Redesigning a nanobody against a Methanopyri KH-domain protein

One arginine stood out at this site: it projected from a target loop and was surrounded by aromatic, acidic and amide side chains of the starting nanobody. The target was a predicted RNA-binding protein from Methanopyri that contains a KH domain and may be ribosomal. All structures and outcomes here came from computational prediction, and binding was never measured.

Target sequence: MTQVKRLSGKERRALRARAVLLDPVVRIGKKGLTSGVIQEVDRQLEERGLIKVRFERNILRRYDRKELAEELARKVNAELIDVRGRTAVLFRPREGWRRFHGLSR

Starting nanobody: QVQLVESGGGLVQAGGSLRLSCAASRSLSSLINMGWYRQAPGKQRELVADIYFEIITVYADSVKGRFTIARDNAKNTAYLQMNSLKPEDTAVYYCNAVPLRSNSGPLWGQGTQVTVSS

Predicted structure:
């Protein structure tokens, strides 16, 4: 059974403040949340634990950014920390979390 | 390029304590997290403890309550206090860090041996 650290509201706010400086590591374009995108986000979370993704403008003409971010977080079993502008920040502790397919180092 | 230098390993009897250090060549404020992995002979490298900024700590179940990770930003150093050591904790311990603003992957130290005898 895989254990997930649950963040307090205080922890979430602190992570959000610090995550402002993160560079996006995945860009999500008009094809949306494809299996390839989901696999790449999962890999980045396993490597880094805390990541930022960026939605390209063309997908945001068709879909709400908050709904996309929430769906992405659900699909990779991560905590959604922040949604602002065209970015979302996700948190999932490294290597204690292997729900989506055995990506390990 | 950021370098990670580990120290504090050695031989200790079961029930004893050690403190590992990981010194970074640049400010810790440029890192998302620092952590320790360990690898025993013939086993996969496993995450032992991780600290995100100076706020959120994560531990492997096998070390909870015995190990404590902390950062000292003034000294650019992270520490792993290991108490109540068991022979099963014997491994090479690797410091690891993830840069905040880099496209590069995680950074690794050279490793330090910890040996816990019965």
């Amino acid at each position: 059974m895989t254990q997930v650290k649950r963040l307090s509201g205080k922890e979430r706010r602190a992570l959000r403040a610090r995550a402002v400086l993160l560079d996006p590591v995945v860009r999500i374009g008009k094809k949306g949340l494809t299996s390839g995108v989901i696999q790449e986000v999962d890999r980045q979370l396993e490597e880094r634990g805390l990541i930022k993704v960026r939605f390209e403008r063309n997908i945001l003409r068709r879909y709400d950014r908050k709904e996309l971010a929430e769906e992405l977080a659900r699909k990779v079993n991560a905590e959604l920390i922040d949604v602002r502008g065209r970015t979302a920040v996700l948190f999932r502790p490294r290597e204690g979390w292997r729900r989506f397919h055995g990506l390990s180092r | 390029q950021v370098q990670l230098v580990e120290s504090g390993g050695g031989l200790v009897q079961a029930g004893g304590s050690l403190r590992l250090s990981c010194a970074a060549s640049r400010s810790l404020s440029s890192l998302i997290n620092m952590g320790w992995y360990r690898q025993a002979p013939g086993k996969q490298r496993e995450l032992v403890a991780d600290i995100y900024f100076e706020i959120i700590t994560v531990y492997a179940d096998s070390v909870k309550g015995r190990f404590t990770i902390a950062r000292d930003n003034a000294k650019n150093t992270a520490y792993l206090q290991m108490n109540s050591l068991k022979p099963e904790d014997t491994a090479v311990y690797y410091c690891n860090a993830v840069p905040l603003r880099s496209n590069s992957g995680p950074l690794w130290g050279q490793g330090t041996q910890v040996t816990v005898s019965s």

Numbering is sequential along each chain, with no antibody scheme applied. The arginine, target R94, met binder Y37, L47, D50, Y52 and N96. CDR2 also lay along the target helix bearing E11, A14, L15 and R18, while CDR3 reached target L21, L22, E47 and R48. Each trial edited the parent sequence, meaning the best design so far, and was compared with it.

Trial 1. V98W+L100Y was predicted to be strongly deleterious and was discarded. In CDR3, V98 had rested against target R48, and L100 against target L21 and L22. Two aromatic rings may have been too bulky here, but the variant could not be placed reliably, so its contacts were unknown.

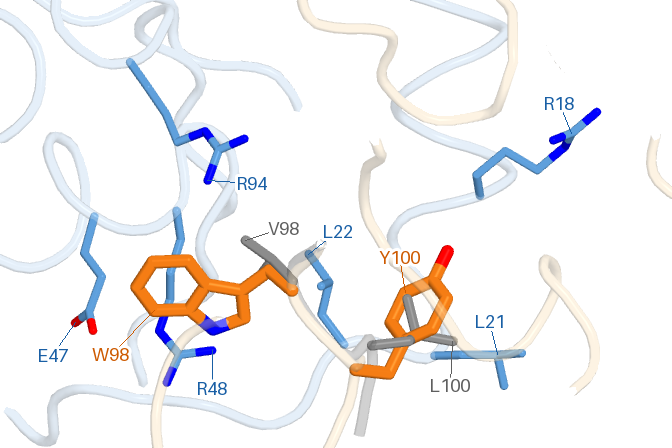
V98W+L100Y overlaid on the parent pose near target L21, L22 and R48, with old side chains gray, new ones orange and target residues blue. In every panel, a dashed line is a polar contact in that particular model; some don't hold up in repeat predictions, and the text doesn't count them.

Trial 2. I32Q was computed to be favorable and entered the parent sequence. This CDR1 isoleucine had packed against target L22 and L50. Glutamine kept the L22 contact and hydrogen-bonded to the backbone of target R48 and L50, which a hydrocarbon side chain cannot do. Those bonds probably outweighed the packing lost between binder I56 and target E11, and between binder L100 and target L22.

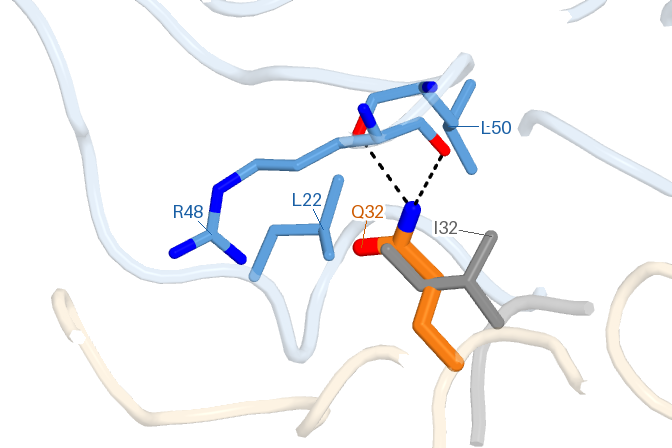
I32Q beside target L22, R48 and L50.

Trial 3. Y52V was expected to give a weaker binder and was dropped. The CDR2 tyrosine had lain against target G49 and F91 and hydrogen-bonded to the R94 backbone. Valine only grazed target L15, apparently too short to replace the ring. A new hydrogen bond from binder Y37 to target R94 and some restored packing elsewhere did not compensate.

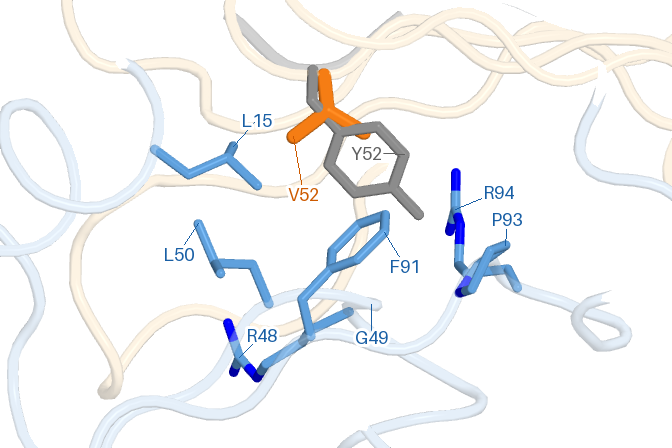
Y52V among target L15, G49, F91 and R94.

Trial 4. I55L+V98T was computed to be highly unfavorable, so the parent sequence stayed. Position 55 in CDR2 shifted its contacts along the target helix, from A14 and R18 to K10 and E11. At 98, the more polar threonine only brushed target R48, where valine had packed. Either change could have been responsible.

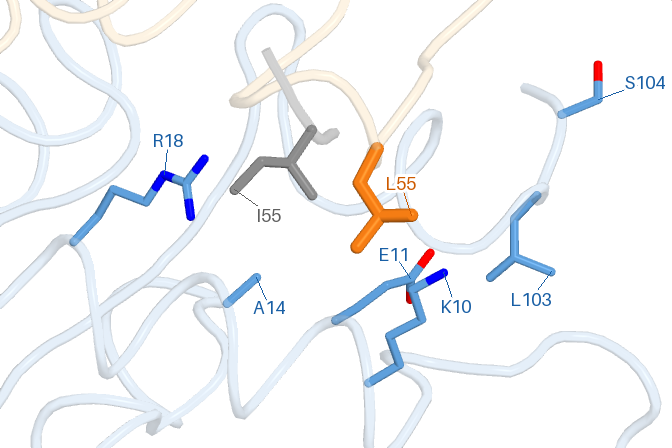
I55L near target K10, E11, A14 and R18.

Trial 5. I56V+S102G was predicted to be beneficial, and both edits were kept. The smaller V56 retained target L7 and L15 and added E11. In CDR3, position 102 exchanged a backbone hydrogen bond to target R48 for one to D23, and binder N103 gained packing against target V25. Glycine's flexibility may have let the loop resettle, though neither edit was tried alone.

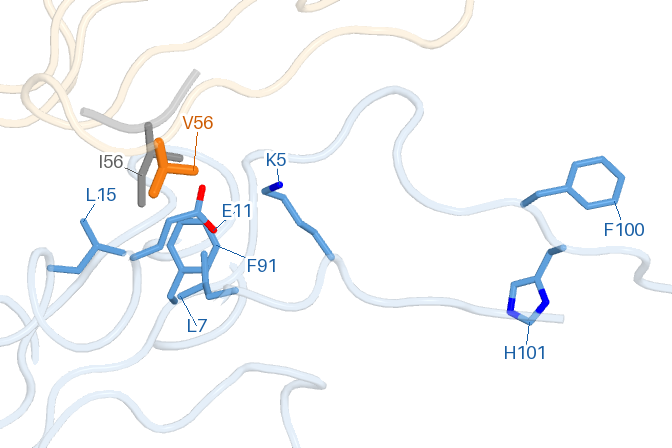
I56V beside target L7, E11 and L15.

Trial 6. N103R was predicted to be neutral and was not adopted. Both residues packed against target V25 and bonded to R48 through their own backbone. Such a bond needs no particular side chain, which may explain the tolerance.

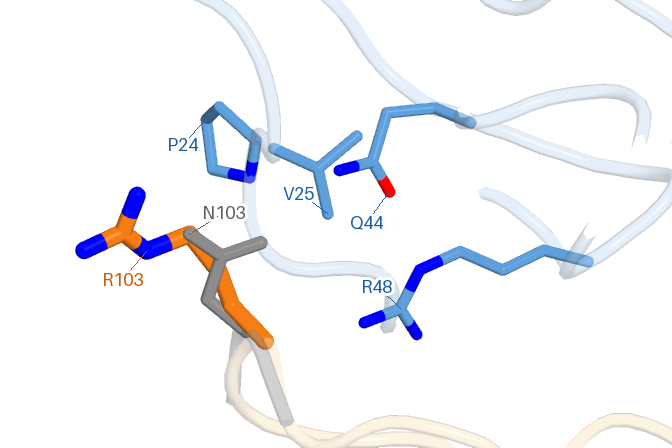
N103R near target V25 and R48.

Trial 7. M34L made no appreciable computed difference, leaving the parent sequence unchanged. The CDR1 methionine had only skimmed target R94, and leucine made no consistent contact. A hydrogen bond from binder N33 to the target R48 backbone disappeared without evident cost.

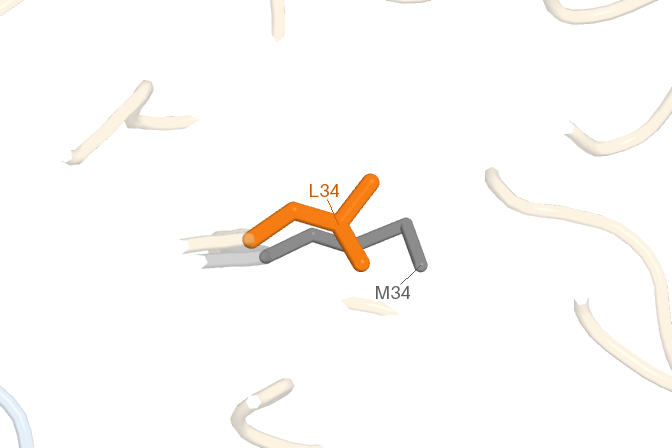
M34L, with no target residue near enough to be drawn.

Trial 8. Y52N was expected to produce a much weaker binder and was rejected. Asparagine hydrogen-bonded to the target R48 backbone but gave up tyrosine's packing on target G49, L50 and F91 and its bond to R94. Binder N33, Y37 and G102 also lost contacts. As with valine, the likely problem was removing a broad ring from a largely nonpolar patch.

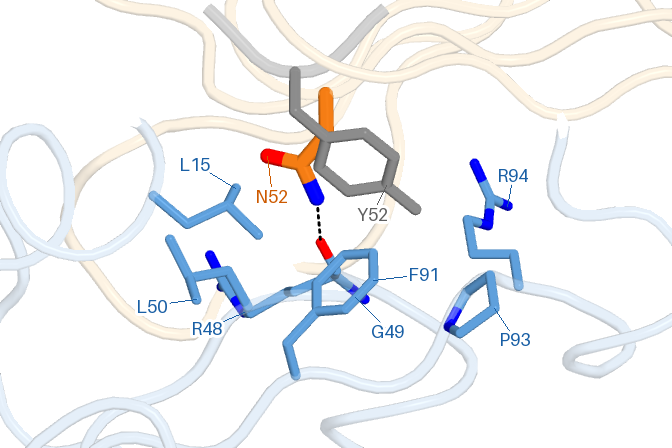
Y52N among target R48, G49, L50, F91 and R94.

Trial 9. L28I+N103R+S104A was computed to be neutral and was not carried forward. Position 28 in CDR1 made no lasting target contact with either residue. A104 preserved serine's backbone bond to target R48, suggesting that the hydroxyl was dispensable. R103 added a hydrogen bond to the target V25 backbone, with no net gain for the variant.

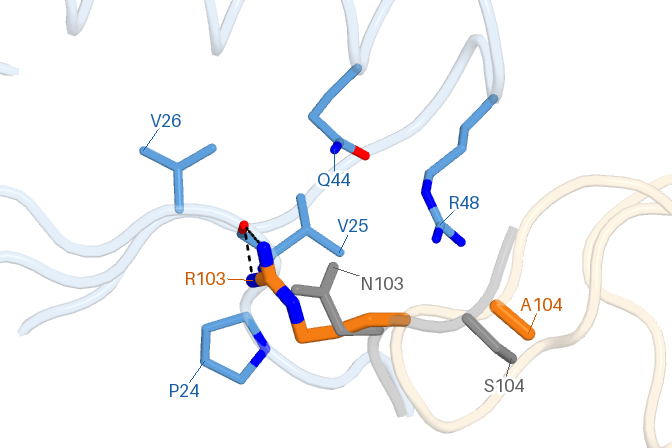
N103R+S104A near target V25 and R48.

Trial 10. G35D+N103E was predicted to be severely deleterious and was set aside. D35 in CDR1 formed a salt bridge with target R94, which glycine had scarcely reached. However, E103 lost hold of target V25 and R48, and binder N33, Y37 and Y52 each lost a contact. Aspartate may have crowded an arginine already paired with binder D50, or glutamate may have displaced CDR3.

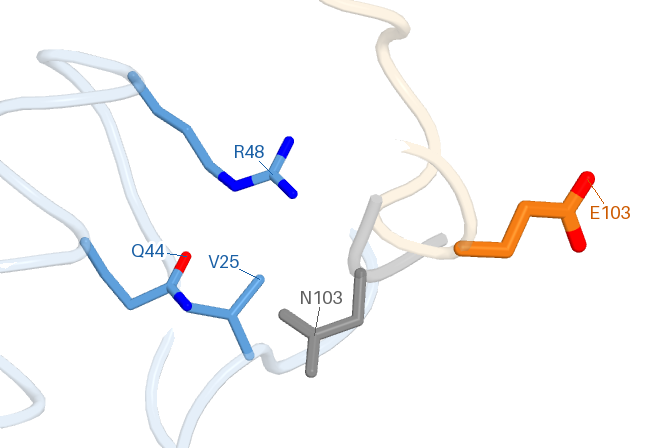
N103E near target V25 and R48.

Trial 11. I55W+P99Y+G105P was computed to be favorable and became the parent sequence. Tryptophan spread across target K10, E11 and A14, whereas isoleucine had touched A14, L15 and R18. Binder T57 gained a backbone hydrogen bond to target K5, while binder N103 left target V25. Positions 99 and 105 remained at the fringe of target R48. The indole may have suited the aliphatic stems of lysine and glutamate, but proline could also have helped by stiffening CDR3.

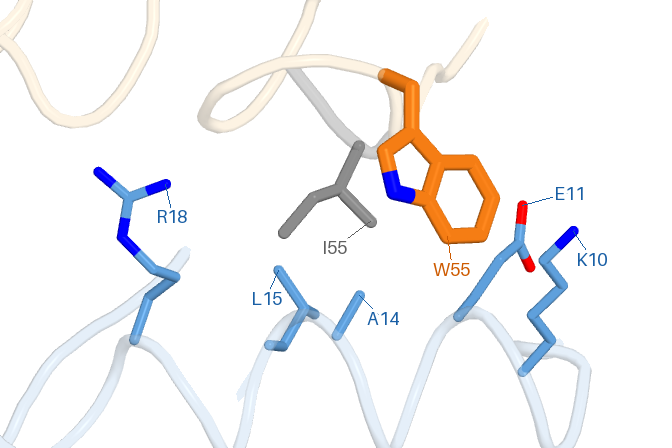
I55W against target K10, E11, A14, L15 and R18.

Trial 12. With F53P, the design was expected to be a far weaker binder, and phenylalanine stayed. Its CDR2 ring had bridged target L15, R18 and L50; proline touched A14, L15 and R18 but missed L50. Binder E54 lost its salt bridge to target R18, and binder R71 came near that same positive charge. Proline's constrained backbone probably distorted the loop.

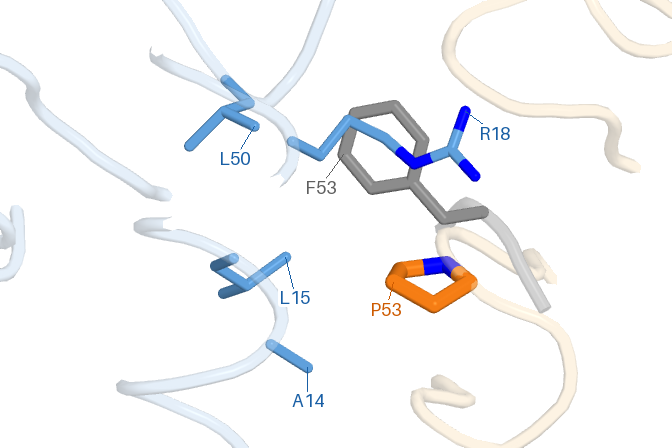
F53P beside target A14, L15, R18 and L50.

Trial 13. R101N+N103Q was computed to be very unfavorable and was abandoned. R101 had formed a salt bridge with target D23 and a hydrogen bond to the L21 backbone, while N103 had bonded to target R48. No dependable pose emerged. Since 103 had tolerated arginine, losing the charge and reach of R101 was the likelier cause, though it was not isolated.

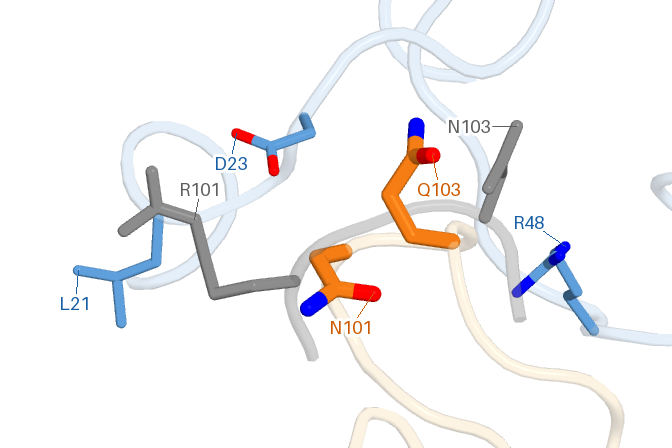
R101N+N103Q overlaid on the parent pose near target L21, D23 and R48.

Trial 14. N33G+L100Y+S104D was predicted to be strongly deleterious, and the parent sequence stood. N33 and S104 had hydrogen-bonded to target R48, and L100 had packed against target L21. The variant's position was too uncertain to reveal new contacts. It shared L100Y with trial 1, casting suspicion on that edit without proving it responsible.

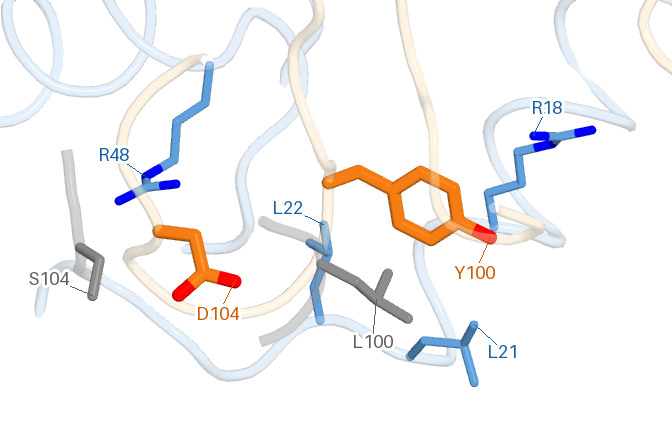
L100Y+S104D near target L21, L22 and R48.

Trial 15. N96Y was expected to yield a much weaker binder and was not kept. Tyrosine at this CDR3 position retained asparagine's hydrogen bond to target R94 and added packing, while binder N33 lost its bond to the target R48 backbone. These contacts did not explain so large a decline; crowding around the arginine was one possibility.

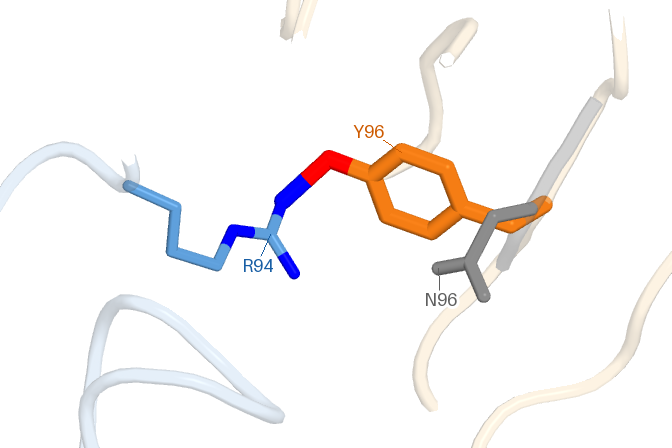
N96Y beside target R94.

Trial 16. W55V+V56I+P105G was computed to be unfavorable and was discarded. V55 touched target E11, A14 and R18 but no longer K10. I56 added target K5 and L7, yet binder T57 and V58 lost their contacts with K5. Position 105 stayed peripheral. The result fitted a role for tryptophan, although the two accompanying reversions prevented a firm attribution.

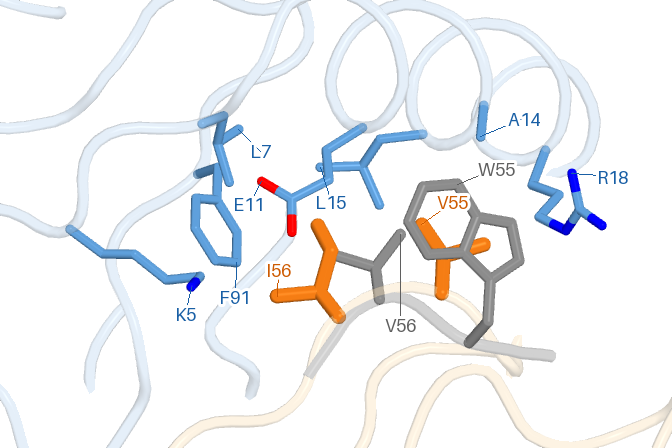
W55V+V56I near target K5, L7, E11, A14, L15 and R18.

Trial 17. Y52S+L100W+S104D was predicted to be highly deleterious and was rejected. It removed the ring covering target G49, L50 and F91, enlarged the side chain facing target L21, and put an acid where serine's backbone had bound target R48. No trustworthy pose was obtained, but shrinking Y52 had already been costly on its own.

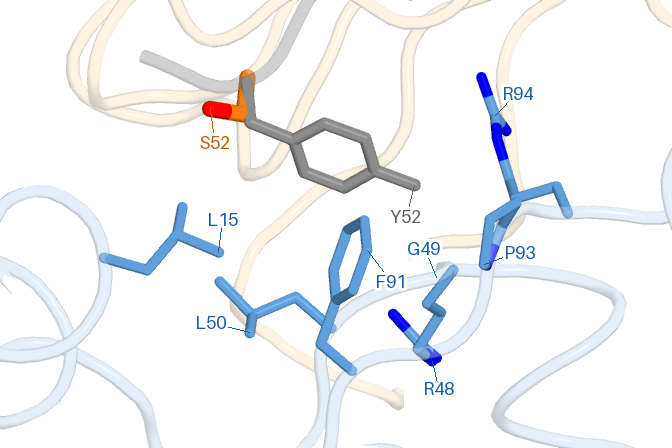
Y52S overlaid on the parent pose near target G49, L50 and F91.

The best design came from trial 11 and carried I32Q+I55W+V56's parent edit I56V+P99Y+S102G+G105P. It had a confidently modelled interface and was expected to be a much stronger binder than the starting nanobody.

Final sequence: QVQLVESGGGLVQAGGSLRLSCAASRSLSSLQNMGWYRQAPGKQRELVADIYFEWVTVYADSVKGRFTIARDNAKNTAYLQMNSLKPEDTAVYYCNAVYLRGNSPPLWGQGTQVTVSS

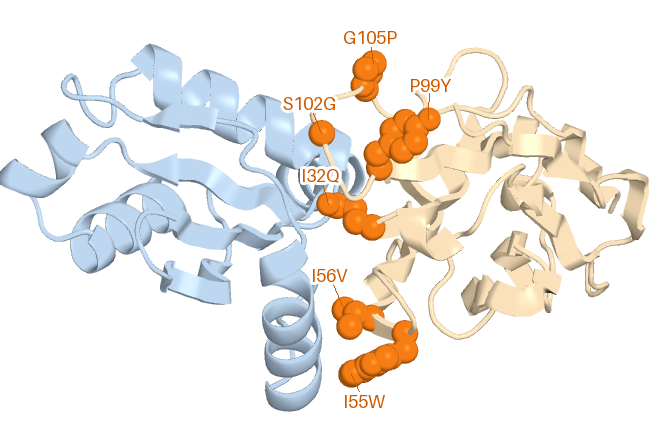
The final complex, with the target pale blue, the binder pale orange and side chains differing from the start as orange spheres.

Overall, the predictions favored aromatic rings at binder 52 and 53, covering target G49, L50, F91 and L15, and a glutamine at 32 to hydrogen-bond with the backbone of target R48 and L50. The best models paired binder D50, E54 and R101 with target R94, R18 and D23, respectively, and kept a compact amide at 96. W55 and V56 along the target helix, and G102 in CDR3, were favored only within combined edits. Binder 103 and 104 held target R48 through their backbones and tolerated arginine and alanine, respectively.

The predictions argued against small residues at 52, proline at 53 and tyrosine at 96. Aromatics at 100, acids at 35, 103 or 104, and replacements of V98 or R101 also fared poorly, though always alongside other edits. An added salt bridge or hydrogen bond was not enough when established contacts were lost with it.